# Side-chain swaps in an antibody Fv against a DUF4926 protein

The target is a DUF4926 domain-containing protein from an unclassified Chamaesiphon.

Target sequence: MKNPELFDVIELLIDLPAHSLCAGDRGAICEEYGNSQYEVEFTNSDGESIALVALSIDSFVIVWRSASKTWVPIAEKIQAILSALPEDNLSKVFEFARSVHNERISA

Starting heavy and light chains, each numbered sequentially: VH: EVQLVESGGGLMRPGGSLKLSCAASGFTINDYAMSWVRQTPEKRLEWVAYILRGKNNKYYADTEKGRFTISRDNAKNTLYLQLSSLKIEDTAMYYCVRQQKKGKITYYWGQGTSVTVSS VL: DIKMTQSPSSMYASLGERVTFTCKASQDINDFLSWFQQRPGKSPKTLIYRATNLVDGVPSRFSGSGSGQDYSLTISSLEYEDMGVYFCLQSYAGPYTFGGGTKLELK

Predicted complex (target, then binder):
């Protein structure tokens, strides 16, 4: 996965209760701090800023790339998440993926 | 040489309005996050507002929400702070501040412009 | 909002003395802490960024330490030009907030 860049849109992988943010909430990268730390702005549905937080790259996945103006395909997002998971967590993901595959066949 | 020159301060009555300017030279203002910071007569520093680099997105301190507007004119390379509904507690020296976060986190401060609100 | 508490509020010290100022955050700010010096009649100037990094051109007698919620600025051997007020600033989460300052005066 390419490193996050200025103005990329990210999606949280963790909850940030101190900022009233949940996993799945989206924000835009507005500064790069180095050492895999980024300043991310979160907005409400009206585009108004509701939070500005320094986050580690491990806390999010890129969903839209500003440079190319393209959405990140779901398979690429999944790969980015999986690349940081320990073996036990990968086994759980594999079992779930197999379950989804079996459900698709019976449908 | 990087320079930030604030202007537009003065003596105002409560309820008045004032627009502060910060002329930037030696750099392109849109390439940096820019801020207004004020210092009260008690010497407390308060971060009032900032505007994100390369975008028009803005962030305000809770205490001044709704009364102040930060803006940038890239053609004039100038930062503004519109102060409305002025209160006595808005009396302060107002500084224009350039932030550079990539690599080294540094802050370049102007000399300030004074705002006094008195009845 | 993240509250920054500095102590002491003021102090007197002699030339050549080692002095230490403290800054406590109301939550973990992950070393997103800057120290500023304001000499009488001057604008603030950055001394330390990211808690421990000395800004180019700042004398080596200045050093920063700490992590999490607790941070310190030390002047190893006080000089006349070090008179002024010292401020800390957190830039972990908006709104960015300053400590109340420590005024340093020579005996």
């Amino acid at each position: 996965m390419k490193n996050p860049e200025l103005f990329d849109v990210i999606e949280l992988l963790i909850d940030l209760p101190a900022h009233s943010l949940c996993a799945g909430d989206r924000g835009a990268i507005c500064e790069e701090y180095g050492n895999s730390q980024y300043e991310v702005e979160f907005t409400n549905s009206d585009g108004e800023s509701i939070a500005l937080v320094a986050l580690s790259i491990d806390s999010f996945v890129i969903v839209w790339r500003s440079a190319s103006k393209t959405w990140v395909p779901i398979a690429e997002k999944i790969q980015a998440i999986l690349s940081a998971l320990p073996e036990d967590n990968l086994s759980k993901v594999f079992e779930f993926a197999r379950s989804v595959h079996n459900e698709r066949i019976s449908a | 040489e990087v320079q930030l020159v604030e202007s537009g301060g003065g003596l105002m009555r409560p309820g008045g309005s004032l627009k502060l300017s910060c002329a930037a030279s030696g750099f392109t203002i849109n390439d940096y996050a820019m801020s207004w910071v004020r210092q009260t007569p008690e010497k407390r520093l308060e971060w009032v507002a900032y505007i994100l680099r390369g975008k028009n997105n803005k962030y305000y301190a809770d205490t001044e929400k709704g009364r102040f507007t930060i803006s940038r004119d890239n053609a004039k390379n100038t930062l503004y702070l519109q102060l409305s509904s002025l209160k006595i507690e808005d009396t302060a020296m107002y500084y224009c501040v350039r932030q550079q976060k990539k690599g080294k986190i540094t802050y370049y401060w102007g000399q300030g412009t004074s705002v006094t609100v008195s009845s | 909002d993240i509250k920054m508490t500095q102590s002491p509020s003021s102090m007197y010290a002699s030339l050549g003395e080692r002095v230490t100022f403290t800054c406590k955050a109301s939550q973990d700010i992950n070393d997103f802490l800057s120290w500023f010096q304001q000499r009488p009649g001057k604008s603030p100037k950055t001394l330390i960024y990211r808690a421990t990094n000395l800004v180019d051109g700042v004398p080596s007698r200045f050093s920063g330490s700490g992590s999490g919620q607790d941070y310190s600025l030390t002047i190893s051997s006080l000089e006349y030009e070090d008179m002024g007020v010292y401020f800390c600033l957190q830039s972990y989460a908006g709104p960015y907030t300053f400590g109340g300052g420590t005024k340093l005066e020579l005996k």

All structures and binding changes here are computed predictions, and none has been confirmed by measurement.

## Heavy Y50F and heavy K101S

What happens with Y50F in heavy CDR2 and K101S in heavy CDR3? Predicted binding is reduced, so the starting design remains the working design.

Heavy Y50 rests against target L52. Heavy K101 lies against target E31 and Y33, hydrogen bonds to that tyrosine and forms a salt bridge with target E39. Serine has neither lysine's reach nor its charge, a plausible cost beside these glutamates. The variant cannot be placed reliably, however, and the lost hydroxyl at heavy 50 may also matter.

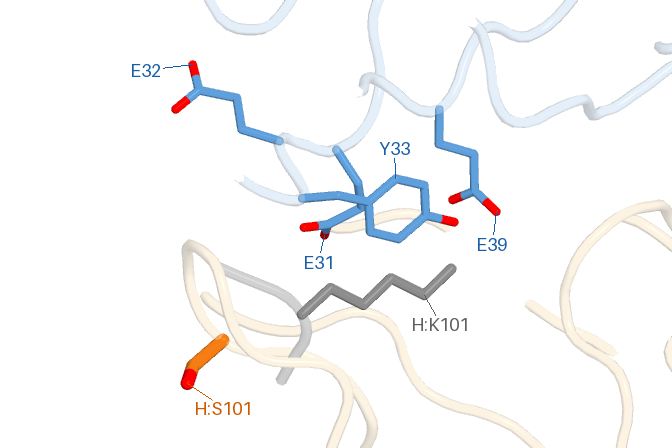
Heavy K101S overlaid on the earlier pose near target E31, E32, Y33 and E39, with the old side chain gray, the new one orange and target residues blue. Each close-up shows one of several predicted models, with close polar atoms joined by dashes; some don't hold up in repeat predictions, and the text doesn't count them.

## Heavy L52R and heavy K102E

How does the design respond to L52R in heavy CDR2 and K102E in heavy CDR3? It ranks far lower, and neither swap stays.

Heavy L52 sits against target C30 and E41, while heavy K102 meets target E32 through a backbone hydrogen bond and a salt bridge. Glutamate could turn that attraction into repulsion, and arginine may fit poorly in leucine's place. With no dependable model of the variant, both remain inferences.

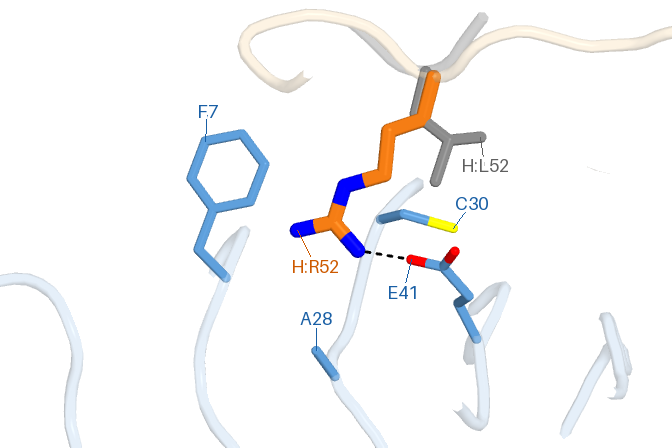
Heavy L52R with target F7, A28, C30 and E41.

## Heavy R53Y and light Y96R

Suppose arginine and tyrosine trade roles, through R53Y in heavy CDR2 and Y96R in light CDR3? This is predicted to diminish binding greatly, and the pair is dropped.

Heavy R53 touches target L6 and forms a salt bridge with target E31, which a neutral tyrosine cannot do. Light Y96 hydrogen bonds to target E39. Arginine could in principle pair with that acid, but the new pose is too uncertain to show whether it does.

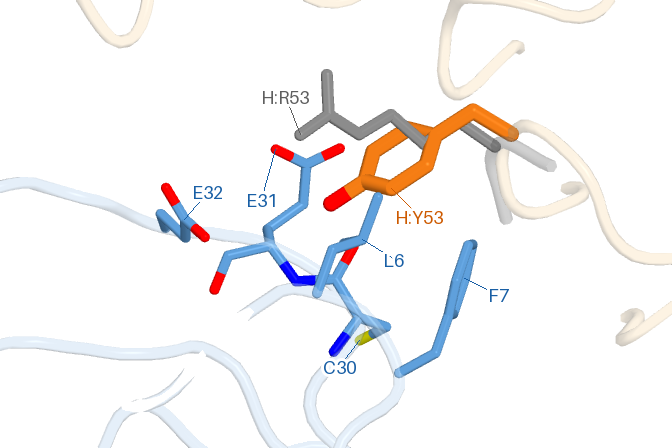
Heavy R53Y overlaid on the earlier pose beside target L6, F7, C30, E31 and E32.

## Heavy K55R and light F32L

What follows from K55R in heavy CDR2 and F32L in light CDR1? Predicted binding is improved, and this becomes the working design.

Heavy R55 lies against target F7, as lysine did. Light L32 keeps phenylalanine's contacts with target Y33 and Q37 but gives up target A54. Elsewhere, heavy Y50 gains a hydrogen bond to target E39, heavy I105 reaches target Y33, and light N30 gains a backbone hydrogen bond with target Q37. Heavy K102 loses both its bonds to target E32. The smaller leucine may let the interface resettle, though this pair alone cannot assign the credit.

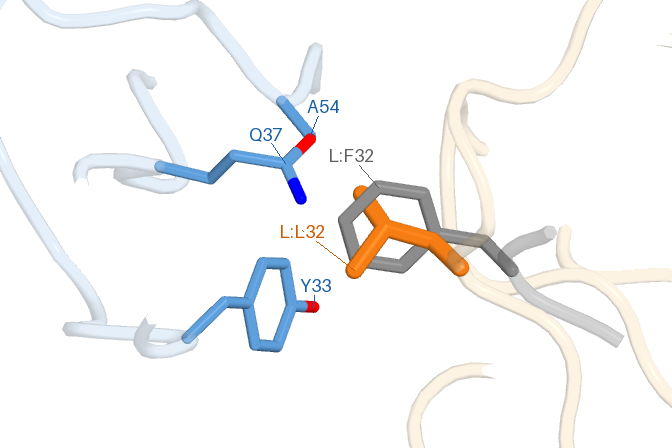
Light F32L with target Y33, Q37 and A54.

## Heavy A33I and heavy G54D

What comes of enlarging two small residues, with A33I in heavy CDR1 and G54D in heavy CDR2? The design ranks much lower and is set aside.

Heavy A33 only grazes target E31, and heavy G54 only grazes target F7. Sparse contact need not mean spare room: branched isoleucine could crowd the site, while aspartate restricts the backbone and adds negative charge facing an acidic target. No trustworthy pose is available to check either idea.

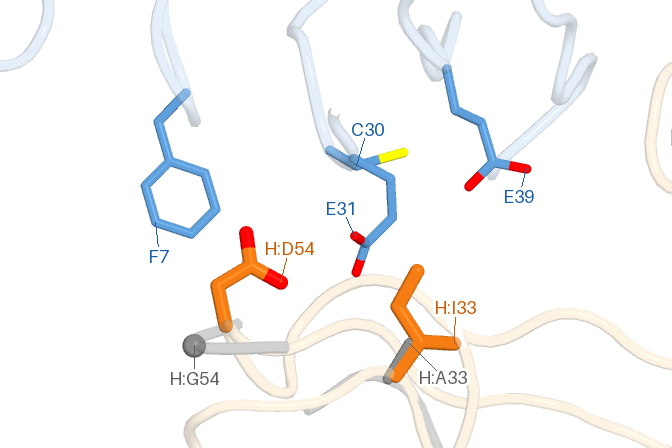
Heavy A33I and G54D overlaid on the earlier pose near target F7, C30, E31 and E39.

## Heavy Y50S and heavy K102R

Where do heavy Y50S and heavy K102R lead? Predicted binding is sharply reduced, and the working design stands.

Heavy Y50 now both contacts target L52 and hydrogen bonds to target E39, and serine is probably too short for either role. Heavy K102 is only in marginal contact with target E32, and arginine preserves its charge. That makes the lost tyrosine the likelier cause, although the variant's placement is unresolved.

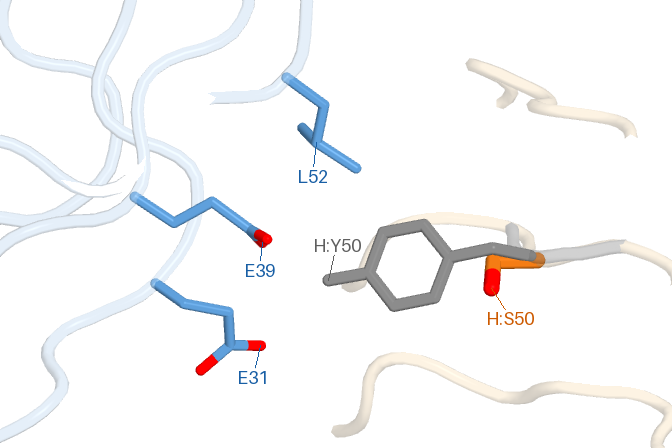
Heavy Y50S overlaid on the earlier pose with target E31, E39 and L52.

## Heavy A33Y and heavy R55M

How do heavy A33Y and heavy R55M fare together? They are predicted to diminish binding substantially, and both are discarded.

Tyrosine puts a large ring where alanine just reached target E31. Methionine could still lie against target F7, but it lacks arginine's positive charge. The model gives no firm pose, so crowding and charge loss are both possible explanations.

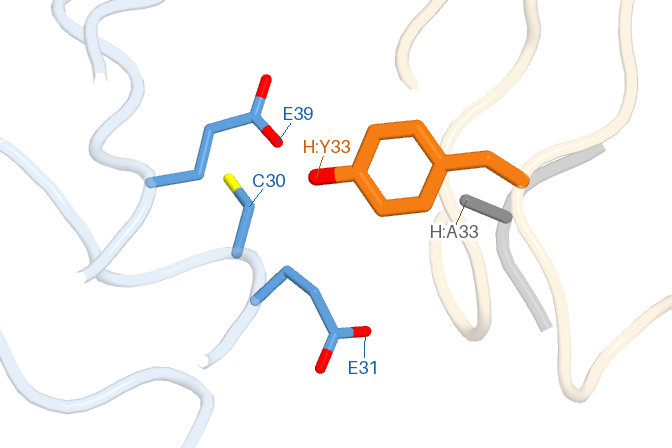
Heavy A33Y with target C30, E31 and E39.

## Heavy A33I and heavy I105V

What if heavy A33I is paired with I105V in heavy CDR3? This design ranks far lower and is not kept.

Valine trims one carbon from the side chain that contacts target Y33. The resulting complex is uncertain, but A33I has now appeared in two steep declines with different partners. That suggests isoleucine is unwelcome near target E31, without clearing the valine.

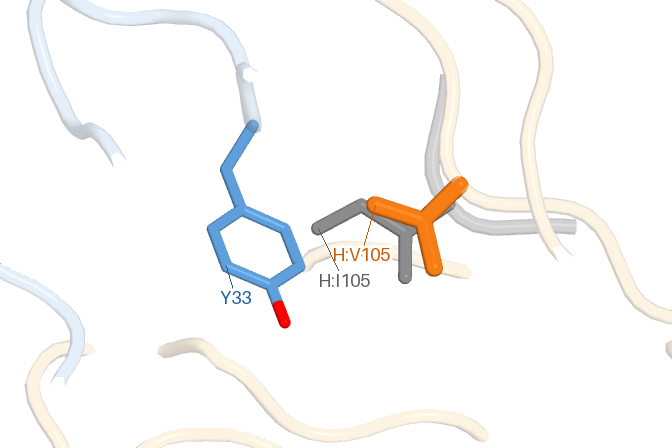
Heavy I105V beside target Y33.

## Heavy A33K and light R50L

What is the effect of heavy A33K with R50L in light CDR2? Predicted binding is essentially unchanged, and the working design stays as it is.

Heavy K33 hydrogen bonds to target Y33 and forms a salt bridge with target E39, so a long, flexible, positive side chain can fit here. Light R50 had hydrogen bonded to the backbone of target Y33 and touched target G34, whereas leucine only brushes target Y33 and N35. Light Y92 gains contact with target V53, and heavy Y50 loses its bond to target E39. Gains and losses may simply cancel.

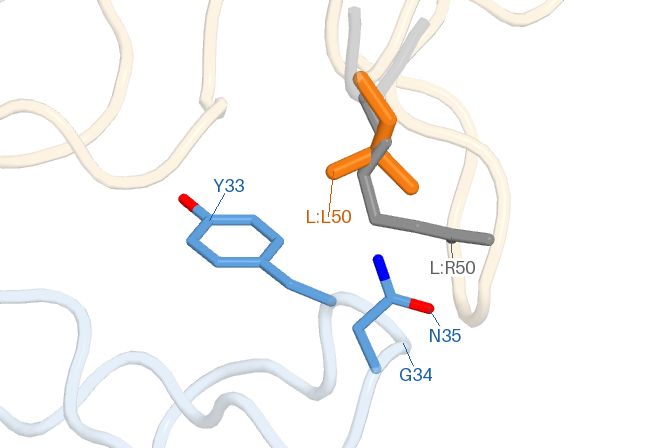
Light R50L with target Y33, G34 and N35.

## Heavy R55K and light Y96F

How does returning to lysine with heavy R55K combine with light Y96F? The design ranks about the same, and neither swap is adopted.

Heavy K55 keeps the contact with target F7. Light F96 stays against target L52 but, lacking a hydroxyl, loses tyrosine's hydrogen bonds to target Y33 and E39. Heavy Y50 gains contact with target E39. Those bonds seem dispensable here, and the tolerance for lysine hints that light F32L drove the earlier gain.

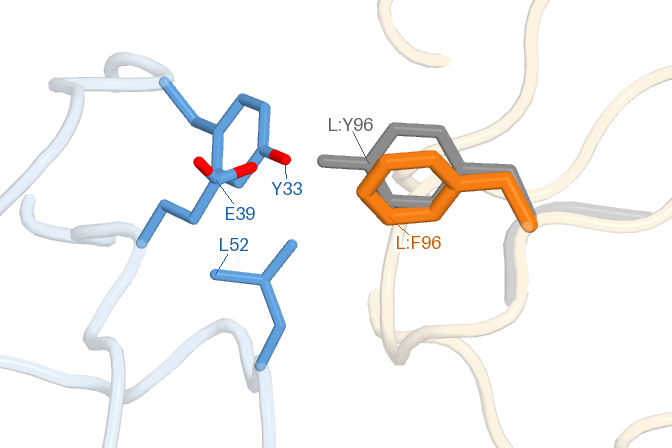
Light Y96F with target Y33, E39 and L52.

## Heavy L52I and light Y92R

What do heavy L52I and Y92R in light CDR3 bring? They are predicted to boost binding, and both enter the working design.

Heavy I52 retains leucine's contacts with target C30 and E41. Light R92 keeps the backbone-to-backbone hydrogen bond with target A54 and replaces tyrosine's packing with another hydrogen bond to that residue's backbone. The added bond, extra positive charge or isoleucine's shape could each contribute.

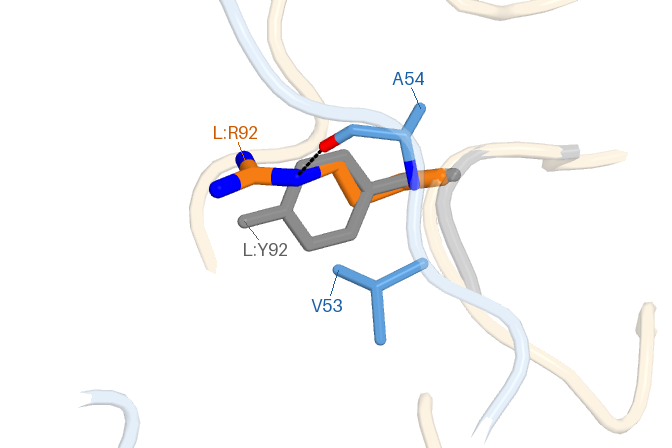
Light Y92R with target V53 and A54.

## Heavy N57R and light G94N

What about N57R in heavy CDR2 with G94N in light CDR3? Predicted binding is reduced, so the pair is left behind.

Heavy R57 replaces asparagine's hydrogen bond to target E41 with a salt bridge and also bonds to the backbone of target G47. Light N94 keeps glycine's backbone bond with target L52 and adds packing there. Heavy Y59 gains contacts with target E41 and S49, while light Y96 loses target L52. The mostly richer contacts do not explain the decline.

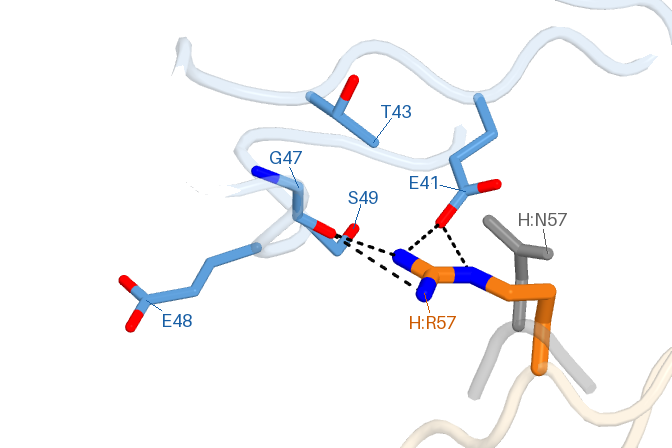
Heavy N57R with target E41, T43, G47, E48 and S49.

## Heavy N57I and light R92I

How do two isoleucines, heavy N57I and light R92I, perform? The design ranks far lower and is passed over.

Heavy I57 still touches target E41 but cannot hydrogen bond to it. Light I92 keeps only the backbone-to-backbone bond with target A54. Heavy K101 gains contacts with target E31 and Y33, and light Y96 loses target L52. Leaving polar target groups without their partners plausibly accounts for the drop.

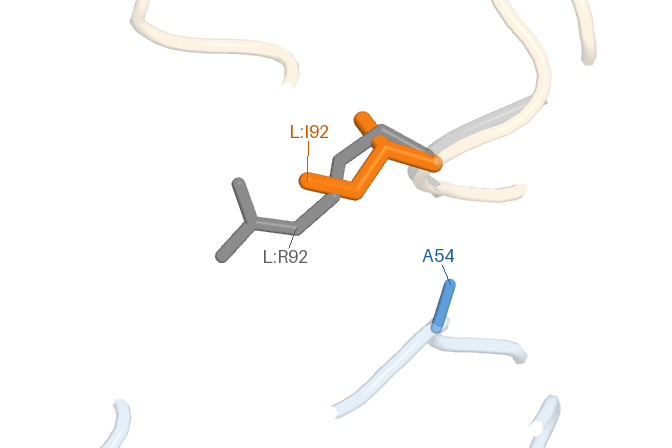
Light R92I beside target A54.

## Light L32Y and light Y96F

What results from light L32Y together with light Y96F? Predicted binding is greatly reduced, and the working design is retained.

Light L32 lies against target Y33 and Q37, and light Y96 hydrogen bonds to target Y33 and E39. The variant has no reliable pose. Since Y96F was tolerated in an earlier background, suspicion falls on the bulky ring at light 32, though the swaps may compound each other around target Y33.

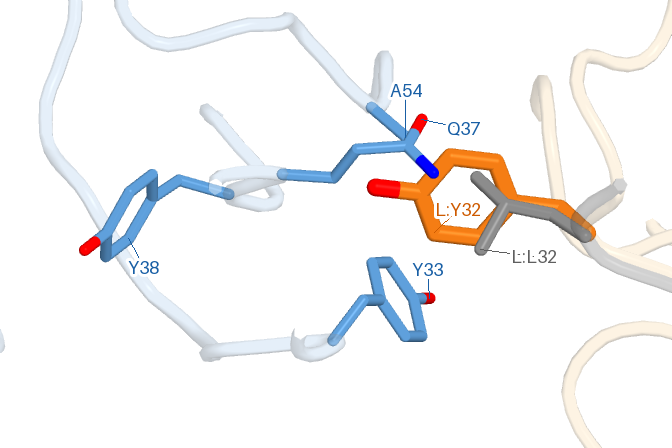
Light L32Y overlaid on the earlier pose with target Y33, Q37, Y38 and A54.

## Heavy Y59F and light S91L

What changes with Y59F in heavy CDR2 and S91L in light CDR3? The design ranks higher and takes over as the working design.

Heavy F59 covers target A51 and L52 as tyrosine did, and light L91 meets target Y33 as serine did. Heavy K102 loses a contact with target E32. The swapped positions gain no new partners, but both become more hydrophobic, which may suit these largely nonpolar surfaces.

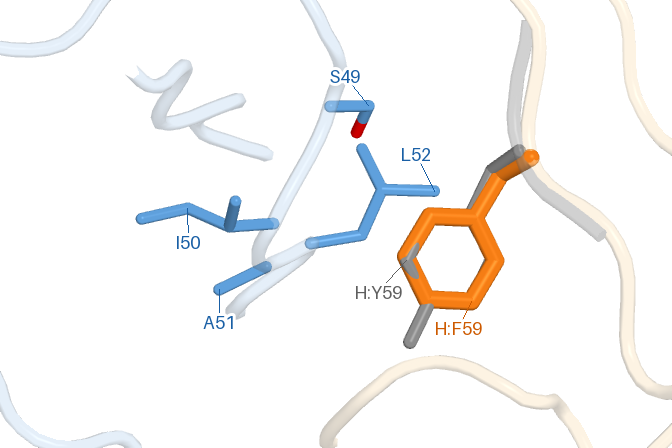
Heavy Y59F with target S49, I50, A51 and L52.

## Heavy F59A and light L32V

What happens when two side chains shrink, through heavy F59A and light L32V? The pair is predicted to diminish binding steeply and is not carried forward.

Heavy A59 has only faint contact with target S49 and L52, where phenylalanine covered target A51 and L52. Light V32 keeps target Y33 but trades target Q37 for A54, and light Y96 loses its hydrogen bond to target Y33. Lost hydrophobic coverage is a likely cause, though either swap could be responsible.

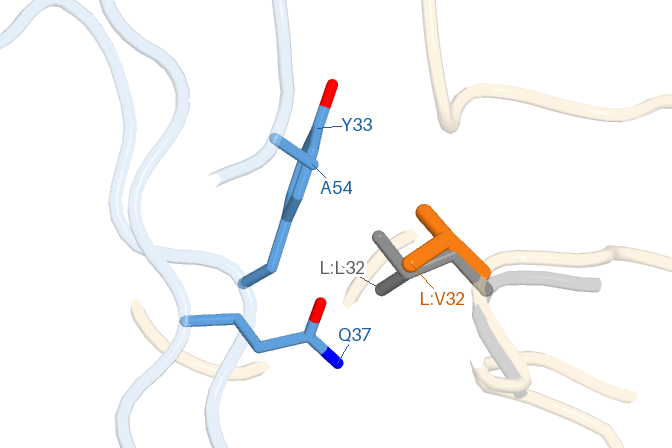
Light L32V with target Y33, Q37 and A54.

## The resulting design and the target's preferences

The best design carries heavy L52I, K55R and Y59F with light F32L, S91L and Y92R. It ranks far higher than the start, and its predicted interface is moderately confident.

Its sequence is: VH: EVQLVESGGGLMRPGGSLKLSCAASGFTINDYAMSWVRQTPEKRLEWVAYIIRGRNNKFYADTEKGRFTISRDNAKNTLYLQLSSLKIEDTAMYYCVRQQKKGKITYYWGQGTSVTVSS VL: DIKMTQSPSSMYASLGERVTFTCKASQDINDLLSWFQQRPGKSPKTLIYRATNLVDGVPSRFSGSGSGQDYSLTISSLEYEDMGVYFCLQLRAGPYTFGGGTKLELK

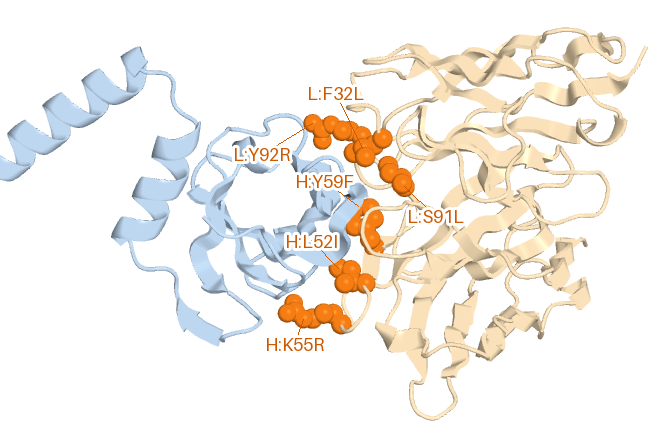
The whole final complex, with the target pale blue, the binder pale orange and side chains that differ from the start as orange spheres.

Because the swaps came in pairs, preferences at single positions are inferences. The predictions favor hydrophobic cover around target Y33, from light L32, light L91 and heavy I105. They also favor an aromatic ring at heavy 59 over target A51 and L52, and leucine or isoleucine at heavy 52 against target C30.

The target's glutamates appear to want positive or hydrogen-bonding partners: heavy R53 for E31, heavy Y50 for E39 and heavy N57 for E41. Light Y96 also bonds to target E39, though its hydroxyl can be spared in one setting. Arginine or lysine at heavy 55 suits target F7. Light R92 and G94 pair with the backbone of target A54 and L52, while light R50 and N30 hold target Y33 and Q37.

The predictions argue against isoleucine or tyrosine at heavy 33, tyrosine or valine at light 32, small side chains at heavy 50 or 59, and replacing polar partners with hydrophobic ones at heavy 57 and light 92. Both designs that add an acidic residue rank far lower, so new negative charge is best avoided too.